# Tuning a minibinder against a bacterial GntR-type protein

The target was a bacterial protein containing a GntR-type helix-turn-helix domain, a fold commonly used to bind DNA. The site lay near its N-terminus, where helical residues adjoin a stretch of loop, and offered both hydrophobic and polar side chains.

Target sequence: MIQLNYRDARPIYEQVRDGLRHLVVTGALQAGDKLPSVRALASSLAINPNTIQRAYESLEQEGYLYTVAGKGSFAAPQADVNAARRDRLLREFDASAAELLFLGMTAGELAGRLEAAARQTVREERSYD

Starting binder, 63 residues: MSLEELLEKLFSYYKNGMIDEFSYEISQLSEKEFRDFSDYVFDLDEEEYALFILKFFTIWRNR

Predicted starting complex, target first:
Amino acid sequence: MIQLNYRDARPIYEQVRDGLRHLVVTGALQAGDKLPSVRALASSLAINPNTIQRAYESLEQEGYLYTVAGKGSFAAPQADVNAARRDRLLREFDASAAELLFLGMTAGELAGRLEAAARQTVREERSYD
Amino acid sequence: MSLEELLEKLFSYYKNGMIDEFSYEISQLSEKEFRDFSDYVFDLDEEEYALFILKFFTIWRNR
């Protein structure tokens, strides 16, 4: 869920962006689900609407949201996530995996974590927050 | 119960941090009830429901 941490090193708009992306990635928001208006979400979080607008625009550029004029913003189908972002994520995954193996984790343990993540993505936990 | 009554009940649970009650009520909803409730809340477009509706989606998808 979206929770702002003012002591976090990340700018507020990145925290909003990352929280919403997490909802899409984990299946809490599925293709075609509507998001709150920029105005309503900004008011609920007590932050500048431009911050929410920036987060929504960033997610749209990444392919996680799409906007329908006069109707609002919606969670995008998985197929719309752009290839450049996918390739970057794969490079980061490989780097992290290599470091974990160096630190003593086995490939079997990594495979187990991936399988657990796949199960969680298919069935999001009830107490998500 | 009506959509208005359901909203009052669920939002009260949400506001008061009654996570178990919130989750239980959501788990009882059919897909049609989920869609009807979601549409109702979005049609109101009230600022106080923005974070609530996101939490509602999260819980329902994890039911």

The binder met the target mainly through helix 4, helped by helix 3 and the loop between them. All structures and binding changes here were predicted, and none was measured. Each mutant was built from and compared with the best design so far, called the reference.

## 1. Positions 48 and 59

Swapping E to D at position 48 and I to S at position 59 was predicted to weaken binding greatly. The old side chains only grazed the target's S44 and S127, so lost contacts hardly explain why the mutant could not be placed reliably. Both replacements favor helices less and may have unsettled helix 4.

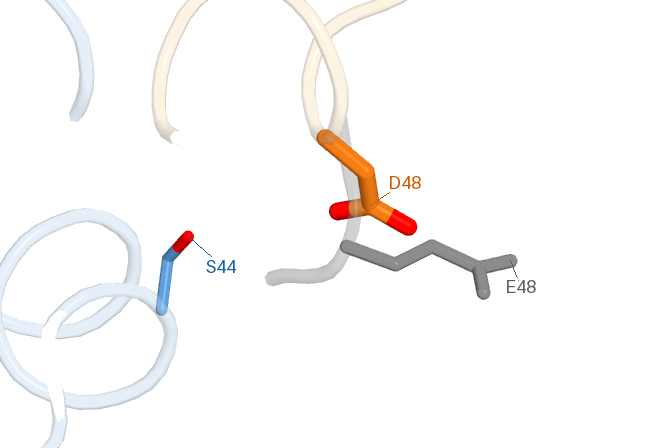
E to D at binder position 48 near target S44, with the old side chain gray, the new one orange and target residues blue. These views use one predicted model apiece and draw its polar contacts as dashes; the description keeps to bonds found in a majority of the models.

## 2. Position 57

With F to Y at position 57, predicted affinity stayed about level. The tyrosine kept phenylalanine's contact with target L29, reached D33 and hydrogen-bonded to the K34 backbone. Binder E47 meanwhile lost its backbone hydrogen bond to target S44, perhaps offsetting the gain. The starting design remained the reference.

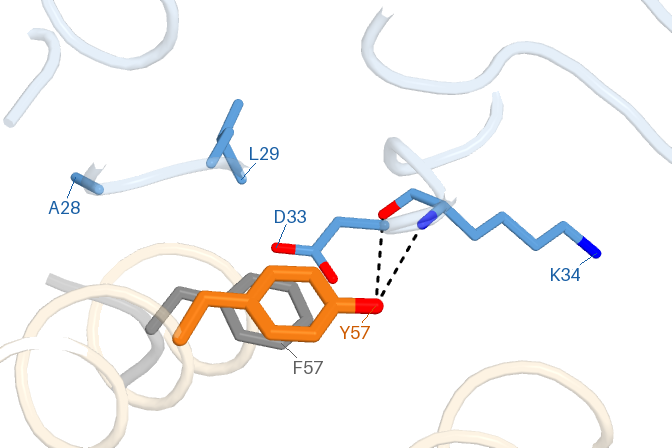
F to Y at binder position 57, with target L29, D33 and K34.

## 3. Positions 42 and 61

The mutant with F to M at position 42 and R to M at position 61 was less likely to bind, by the model. F42 had rested against target K34, L35 and P36, while R61 had hydrogen-bonded to Q30 and formed a salt bridge with D33. Methionine offers neither a ring nor those polar bonds, but the mutant's placement was uncertain and the two effects could not be separated.

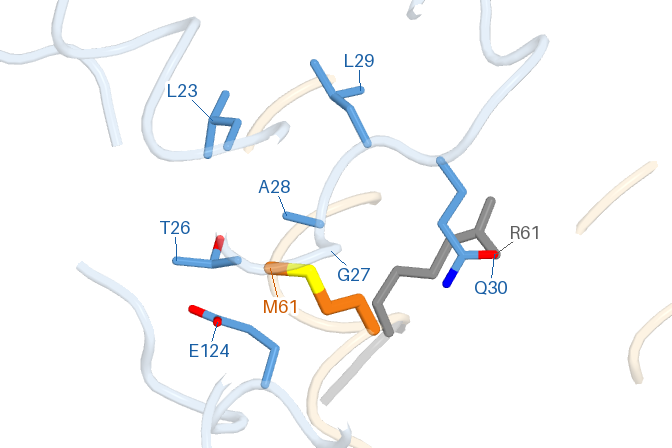
R to M at binder position 61, overlaid on the earlier pose near target A28, L29 and Q30.

## 4. Position 42

Predicted affinity fell with F to E at position 42, and no dependable binding arrangement emerged. Although target K34 was close, the surface it formed with L35 and P36 probably suited a hydrophobic partner better than a carboxylate.

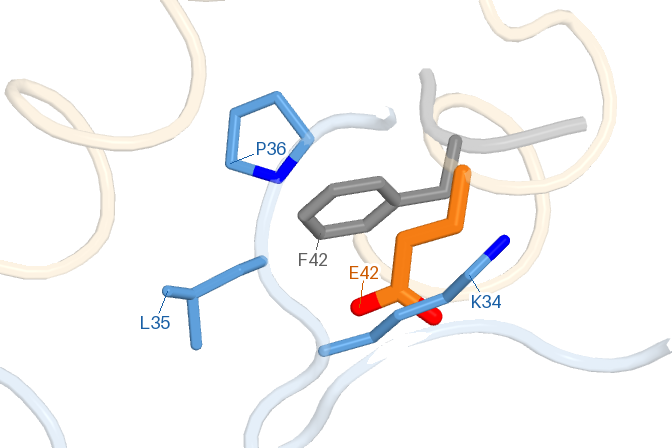
F to E at binder position 42, with target K34, L35 and P36.

## 5. Position 61

Changing R to I at position 61 was predicted to make binding much worse. The model no longer settled on a complex. Isoleucine cannot reproduce arginine's bonds to target Q30 and D33, which suggests that polar contact mattered here.

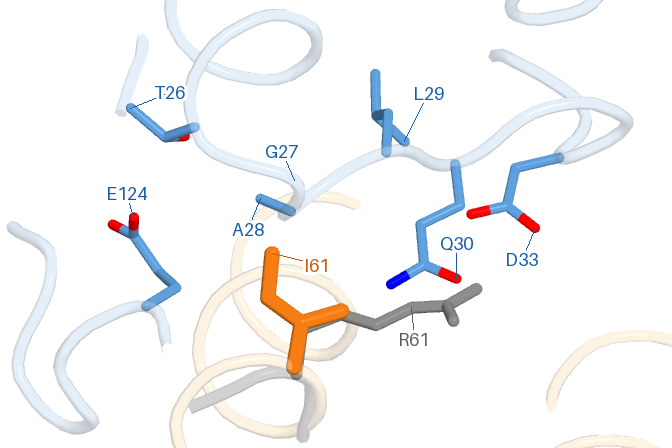
R to I at binder position 61, overlaid on the earlier pose near target A28, Q30 and D33.

## 6. Positions 42 and 61

F to R at position 42, together with R to Q at position 61, sent predicted affinity sharply down. The binding geometry was again unresolved. R42 may have been repelled by target K34, and neutral Q61 could not keep the salt bridge to target D33. Either could have contributed.

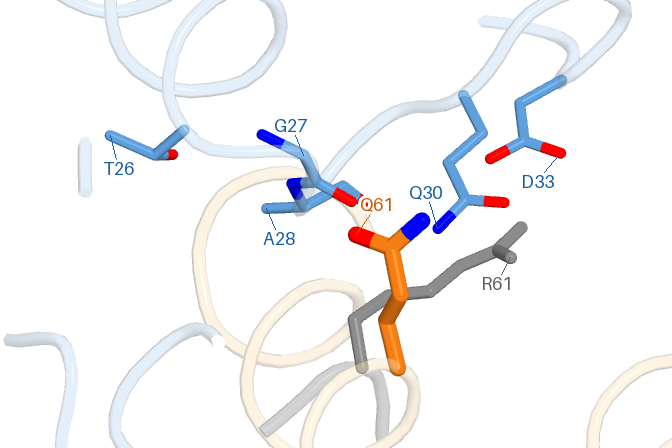
R to Q at binder position 61, overlaid on the earlier pose near target A28, Q30 and D33.

## 7. Positions 47 and 61

The pair E to P at position 47 and R to H at position 61 was predicted to strengthen binding greatly. P47 still lay against target A40 and S43, though without glutamate's hydrogen bonds to S43 and S44. H61 touched target Q30 and hydrogen-bonded to D33 in place of the salt bridge. Binder F57 also reached target D33, while binder L51 left target S44.

Proline often suits the start of a helix and may have steadied helix 4, while histidine kept a polar link with a less flexible side chain. The credit belonged to the pair, and this mutant became the reference.

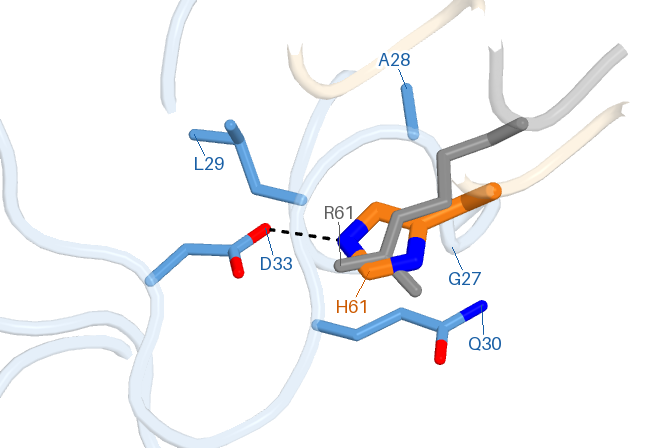
R to H at binder position 61, with target A28, Q30 and D33.

## 8. Position 57

F to L at position 57 made the design more likely to bind, by the model. Leucine touched target L29 and D33 just as phenylalanine had, and binder F42 picked up contact with target P36. The smaller side chain may have let the surfaces settle together. L57 was carried forward.

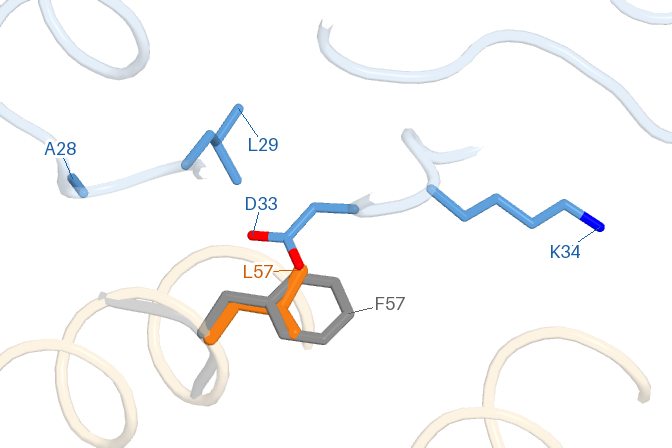
F to L at binder position 57, with the old binder overlaid on the new pose near target L29, D33 and K34.

## 9. Positions 47 and 61

Predicted affinity dropped steeply with P to E at position 47 and H to R at position 61. E47 regained its hydrogen bond to target S43 and R61 its salt bridge to target D33. However, position 47 lost target A40, binder L54 lost target L29, and binder L57 lost target D33. Close packing seemed to matter more than the restored polar bonds.

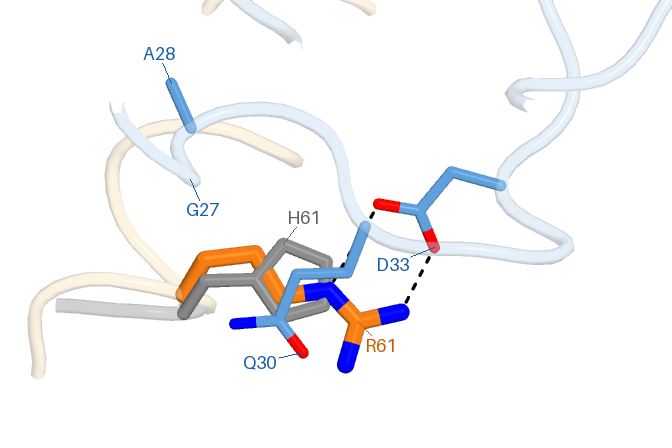
H to R at binder position 61, with target A28, Q30 and D33.

## 10. Position 42

The mutant carrying F to Y at position 42 was predicted to bind worse. Tyrosine retained the contacts with target K34, L35 and P36 and added a hydrogen bond to the K34 backbone, so the contacts do not explain the decline. Stripping water from the hydroxyl may have cost more than the bond repaid.

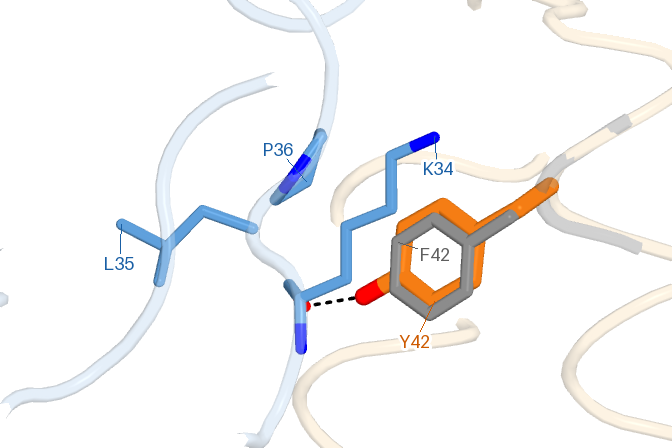
F to Y at binder position 42, with target K34, L35 and P36.

## 11. Position 57

L to W at position 57 left the design far less likely to bind, by the model. No trustworthy pose was found. The space beside target L29 and D33 had accepted leucine, phenylalanine and tyrosine, but tryptophan's double ring was probably too bulky.

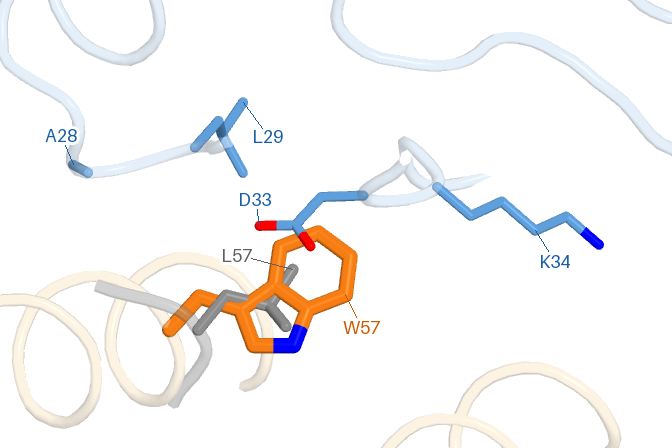
L to W at binder position 57, with target L29, D33 and K34.

## 12. Position 4

E to K at position 4 made little difference to predicted binding. Neither side chain at this helix 1 position touched the target consistently, which probably explains why reversing the charge was tolerated. The swap was not kept.

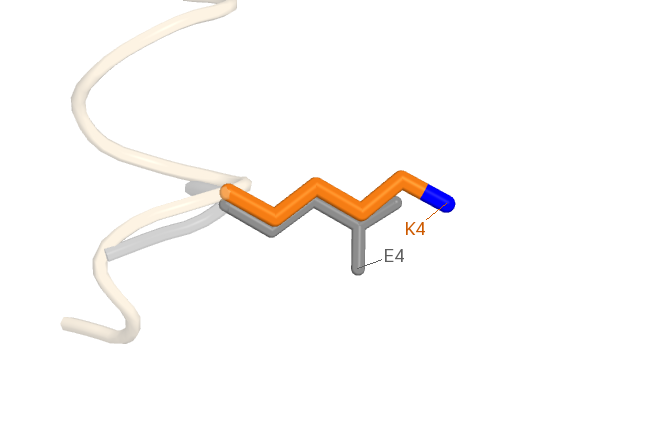
E to K at binder position 4, with no target residue close enough to draw.

## 13. Positions 42 and 57

Predicted affinity rose with F to L at position 42 and L to Y at position 57. L42 touched only target K34, giving up L35 and P36. Y57 kept target L29 and D33 and added contact with K34, including a hydrogen bond to its backbone. Elsewhere, binder R35 formed a salt bridge with target D33, and binder I53 met target P36.

Tyrosine at 57 had been neutral in mutant 2, so its value may depend on its neighbors, with the smaller L42 perhaps making room. Both swaps entered the reference.

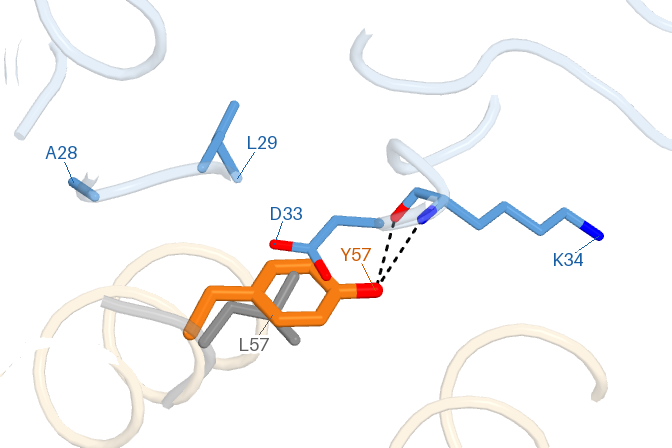
L to Y at binder position 57, with target L29, D33 and K34.

## 14. Positions 46 and 51

Combining E to K at position 46 with L to M at position 51 left predicted affinity essentially unchanged. Position 46 only brushed target A40 with either charge. M51 traded target L45 for I2, one hydrophobic partner for another, and binder P47 lost target A40. Neither swap was retained.

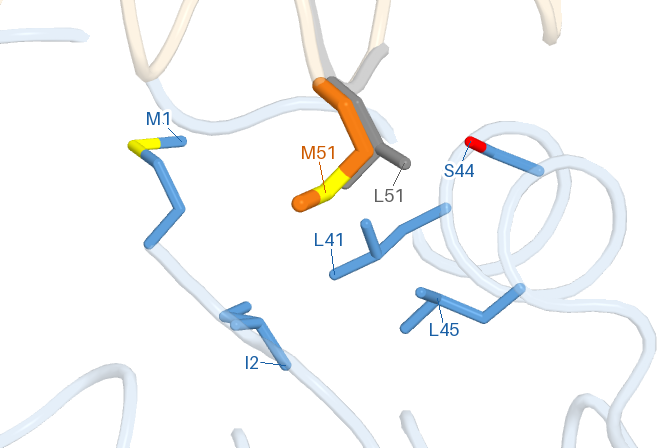
L to M at binder position 51, with target I2, L41 and L45.

## 15. Positions 47 and 50

The swaps P to W at position 47 and A to M at position 50 were predicted to weaken binding severely. W47 kept target A40 and S43 and added S44, including a backbone hydrogen bond. M50 kept alanine's partners, target P36, A40 and L41. Binder L42 gained target P36 as binder I53 lost it. These contacts do not account for so large a fall, though crowding or the loss of proline might.

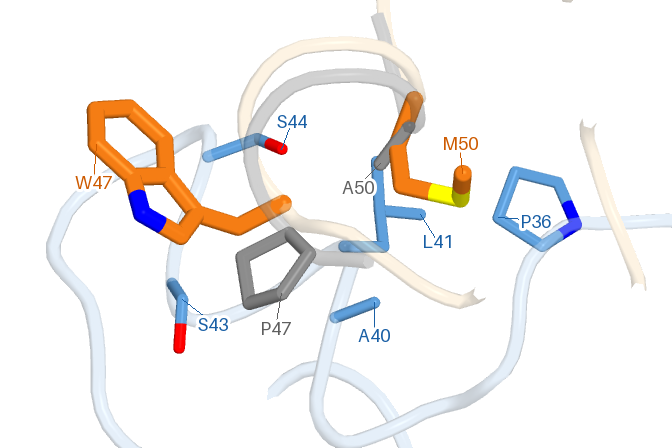
P to W at binder position 47 and A to M at position 50, with target P36, A40, L41, S43 and S44.

## 16. Position 54

With L to E at position 54, the design was predicted to bind far worse. Leucine had nestled among target M1, L29 and P36, and the mutant had no convincing placement. Burying a charge in that hydrophobic patch was the likely problem.

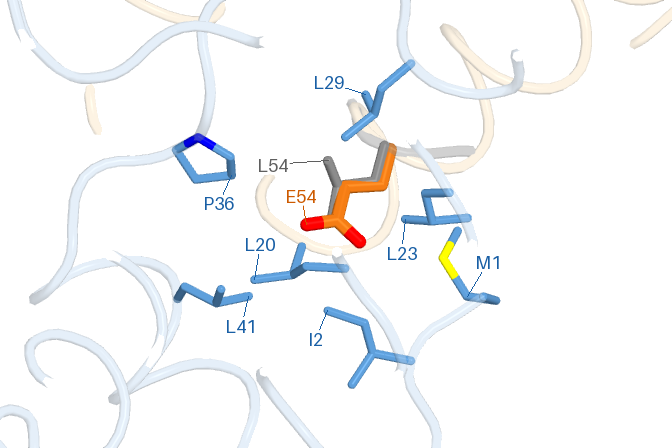
L to E at binder position 54, overlaid on the earlier pose near target M1, L29 and P36.

## 17. Positions 51 and 61

L to M at position 51 plus H to A at position 61 lowered predicted affinity. M51 again moved from target L45 to I2. A61 touched target A28 but lost histidine's contact with Q30 and hydrogen bond to D33, and binder L54 slipped off target L29. Since M51 had been tolerated in mutant 14, losing histidine was the likelier cause, though it was not tested alone.

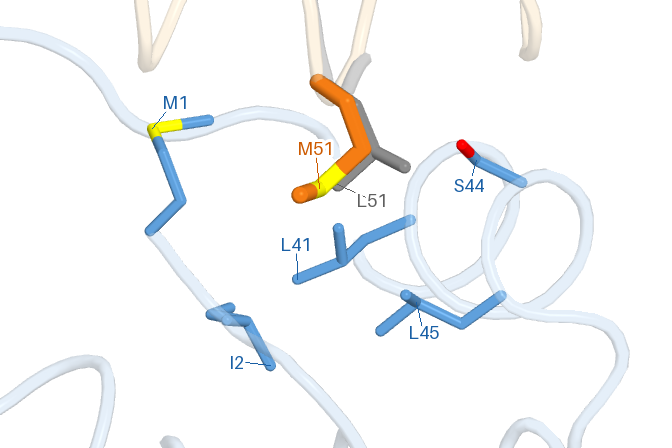
L to M at binder position 51, with target I2, L41 and L45.

## 18. Positions 45 and 50

D to N at position 45 with A to L at position 50 made binding much less likely, by the model. The binder shifted to a different pose. D45 had hydrogen-bonded to target S37, whereas N45 found no lasting partner. L50 left target P36, A40 and L41 and merely skimmed Q15. Leucine may not have fitted where alanine sat, but the lost charge at 45 could also have mattered.

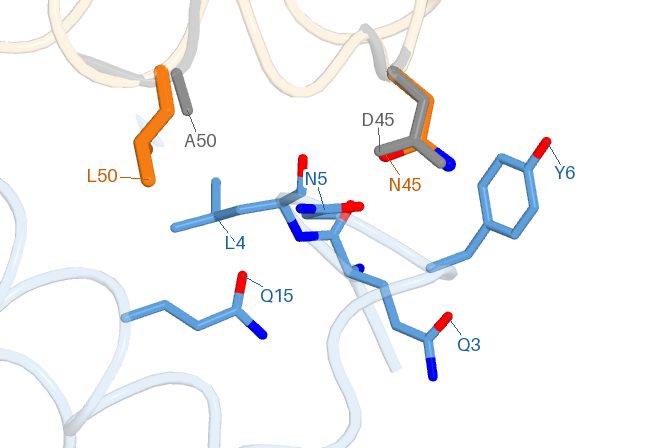
D to N at binder position 45 and A to L at position 50, with the old binder overlaid on the new pose near target Q3, Y6 and Q15.

## The resulting design and what the target favored

Mutant 13 was the best overall, with a confidently modelled interface and much stronger predicted binding than the start. It carried F to L at position 42, E to P at position 47, F to Y at position 57 and R to H at position 61.

Final sequence: MSLEELLEKLFSYYKNGMIDEFSYEISQLSEKEFRDFSDYVLDLDEPEYALFILKFYTIWHNR

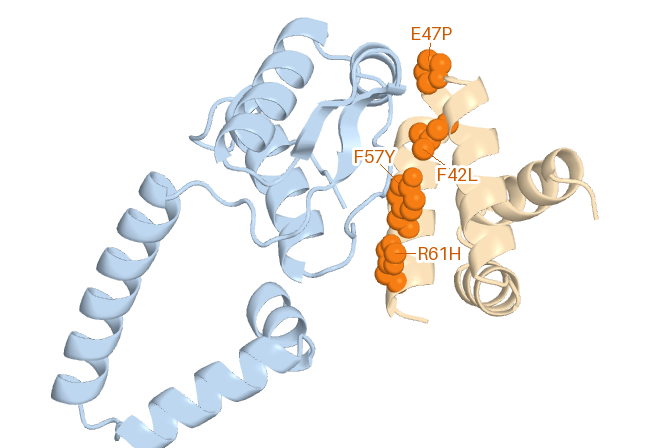
The final complex, with the target pale blue, the binder pale orange and side chains changed from the start as orange spheres.

The predictions favored a close-fitting, largely hydrophobic helix 4. Binder L54 covered target M1, L29 and P36, flanked by I53 on P36 and L51 on L45, with methionine apparently tolerated at 51. Small A50 fitted against target P36, A40 and L41. P47, beside target A40 and S43, did well in combination with H61.

Around that core, the favored polar links were binder H61 and R35 to target D33, binder Y57 to the target's K34 backbone, and binder D45 to target S37. Position 42 preferred a hydrophobic side chain, with leucine in the best design alongside Y57.

The predictions argued against glutamate at 42 or 54, tyrosine at 42, tryptophan at 57 and a nonpolar residue at 61. Larger residues at 50 also fared badly, though only in paired swaps. An extra hydrogen bond alone was no guarantee of better predicted binding.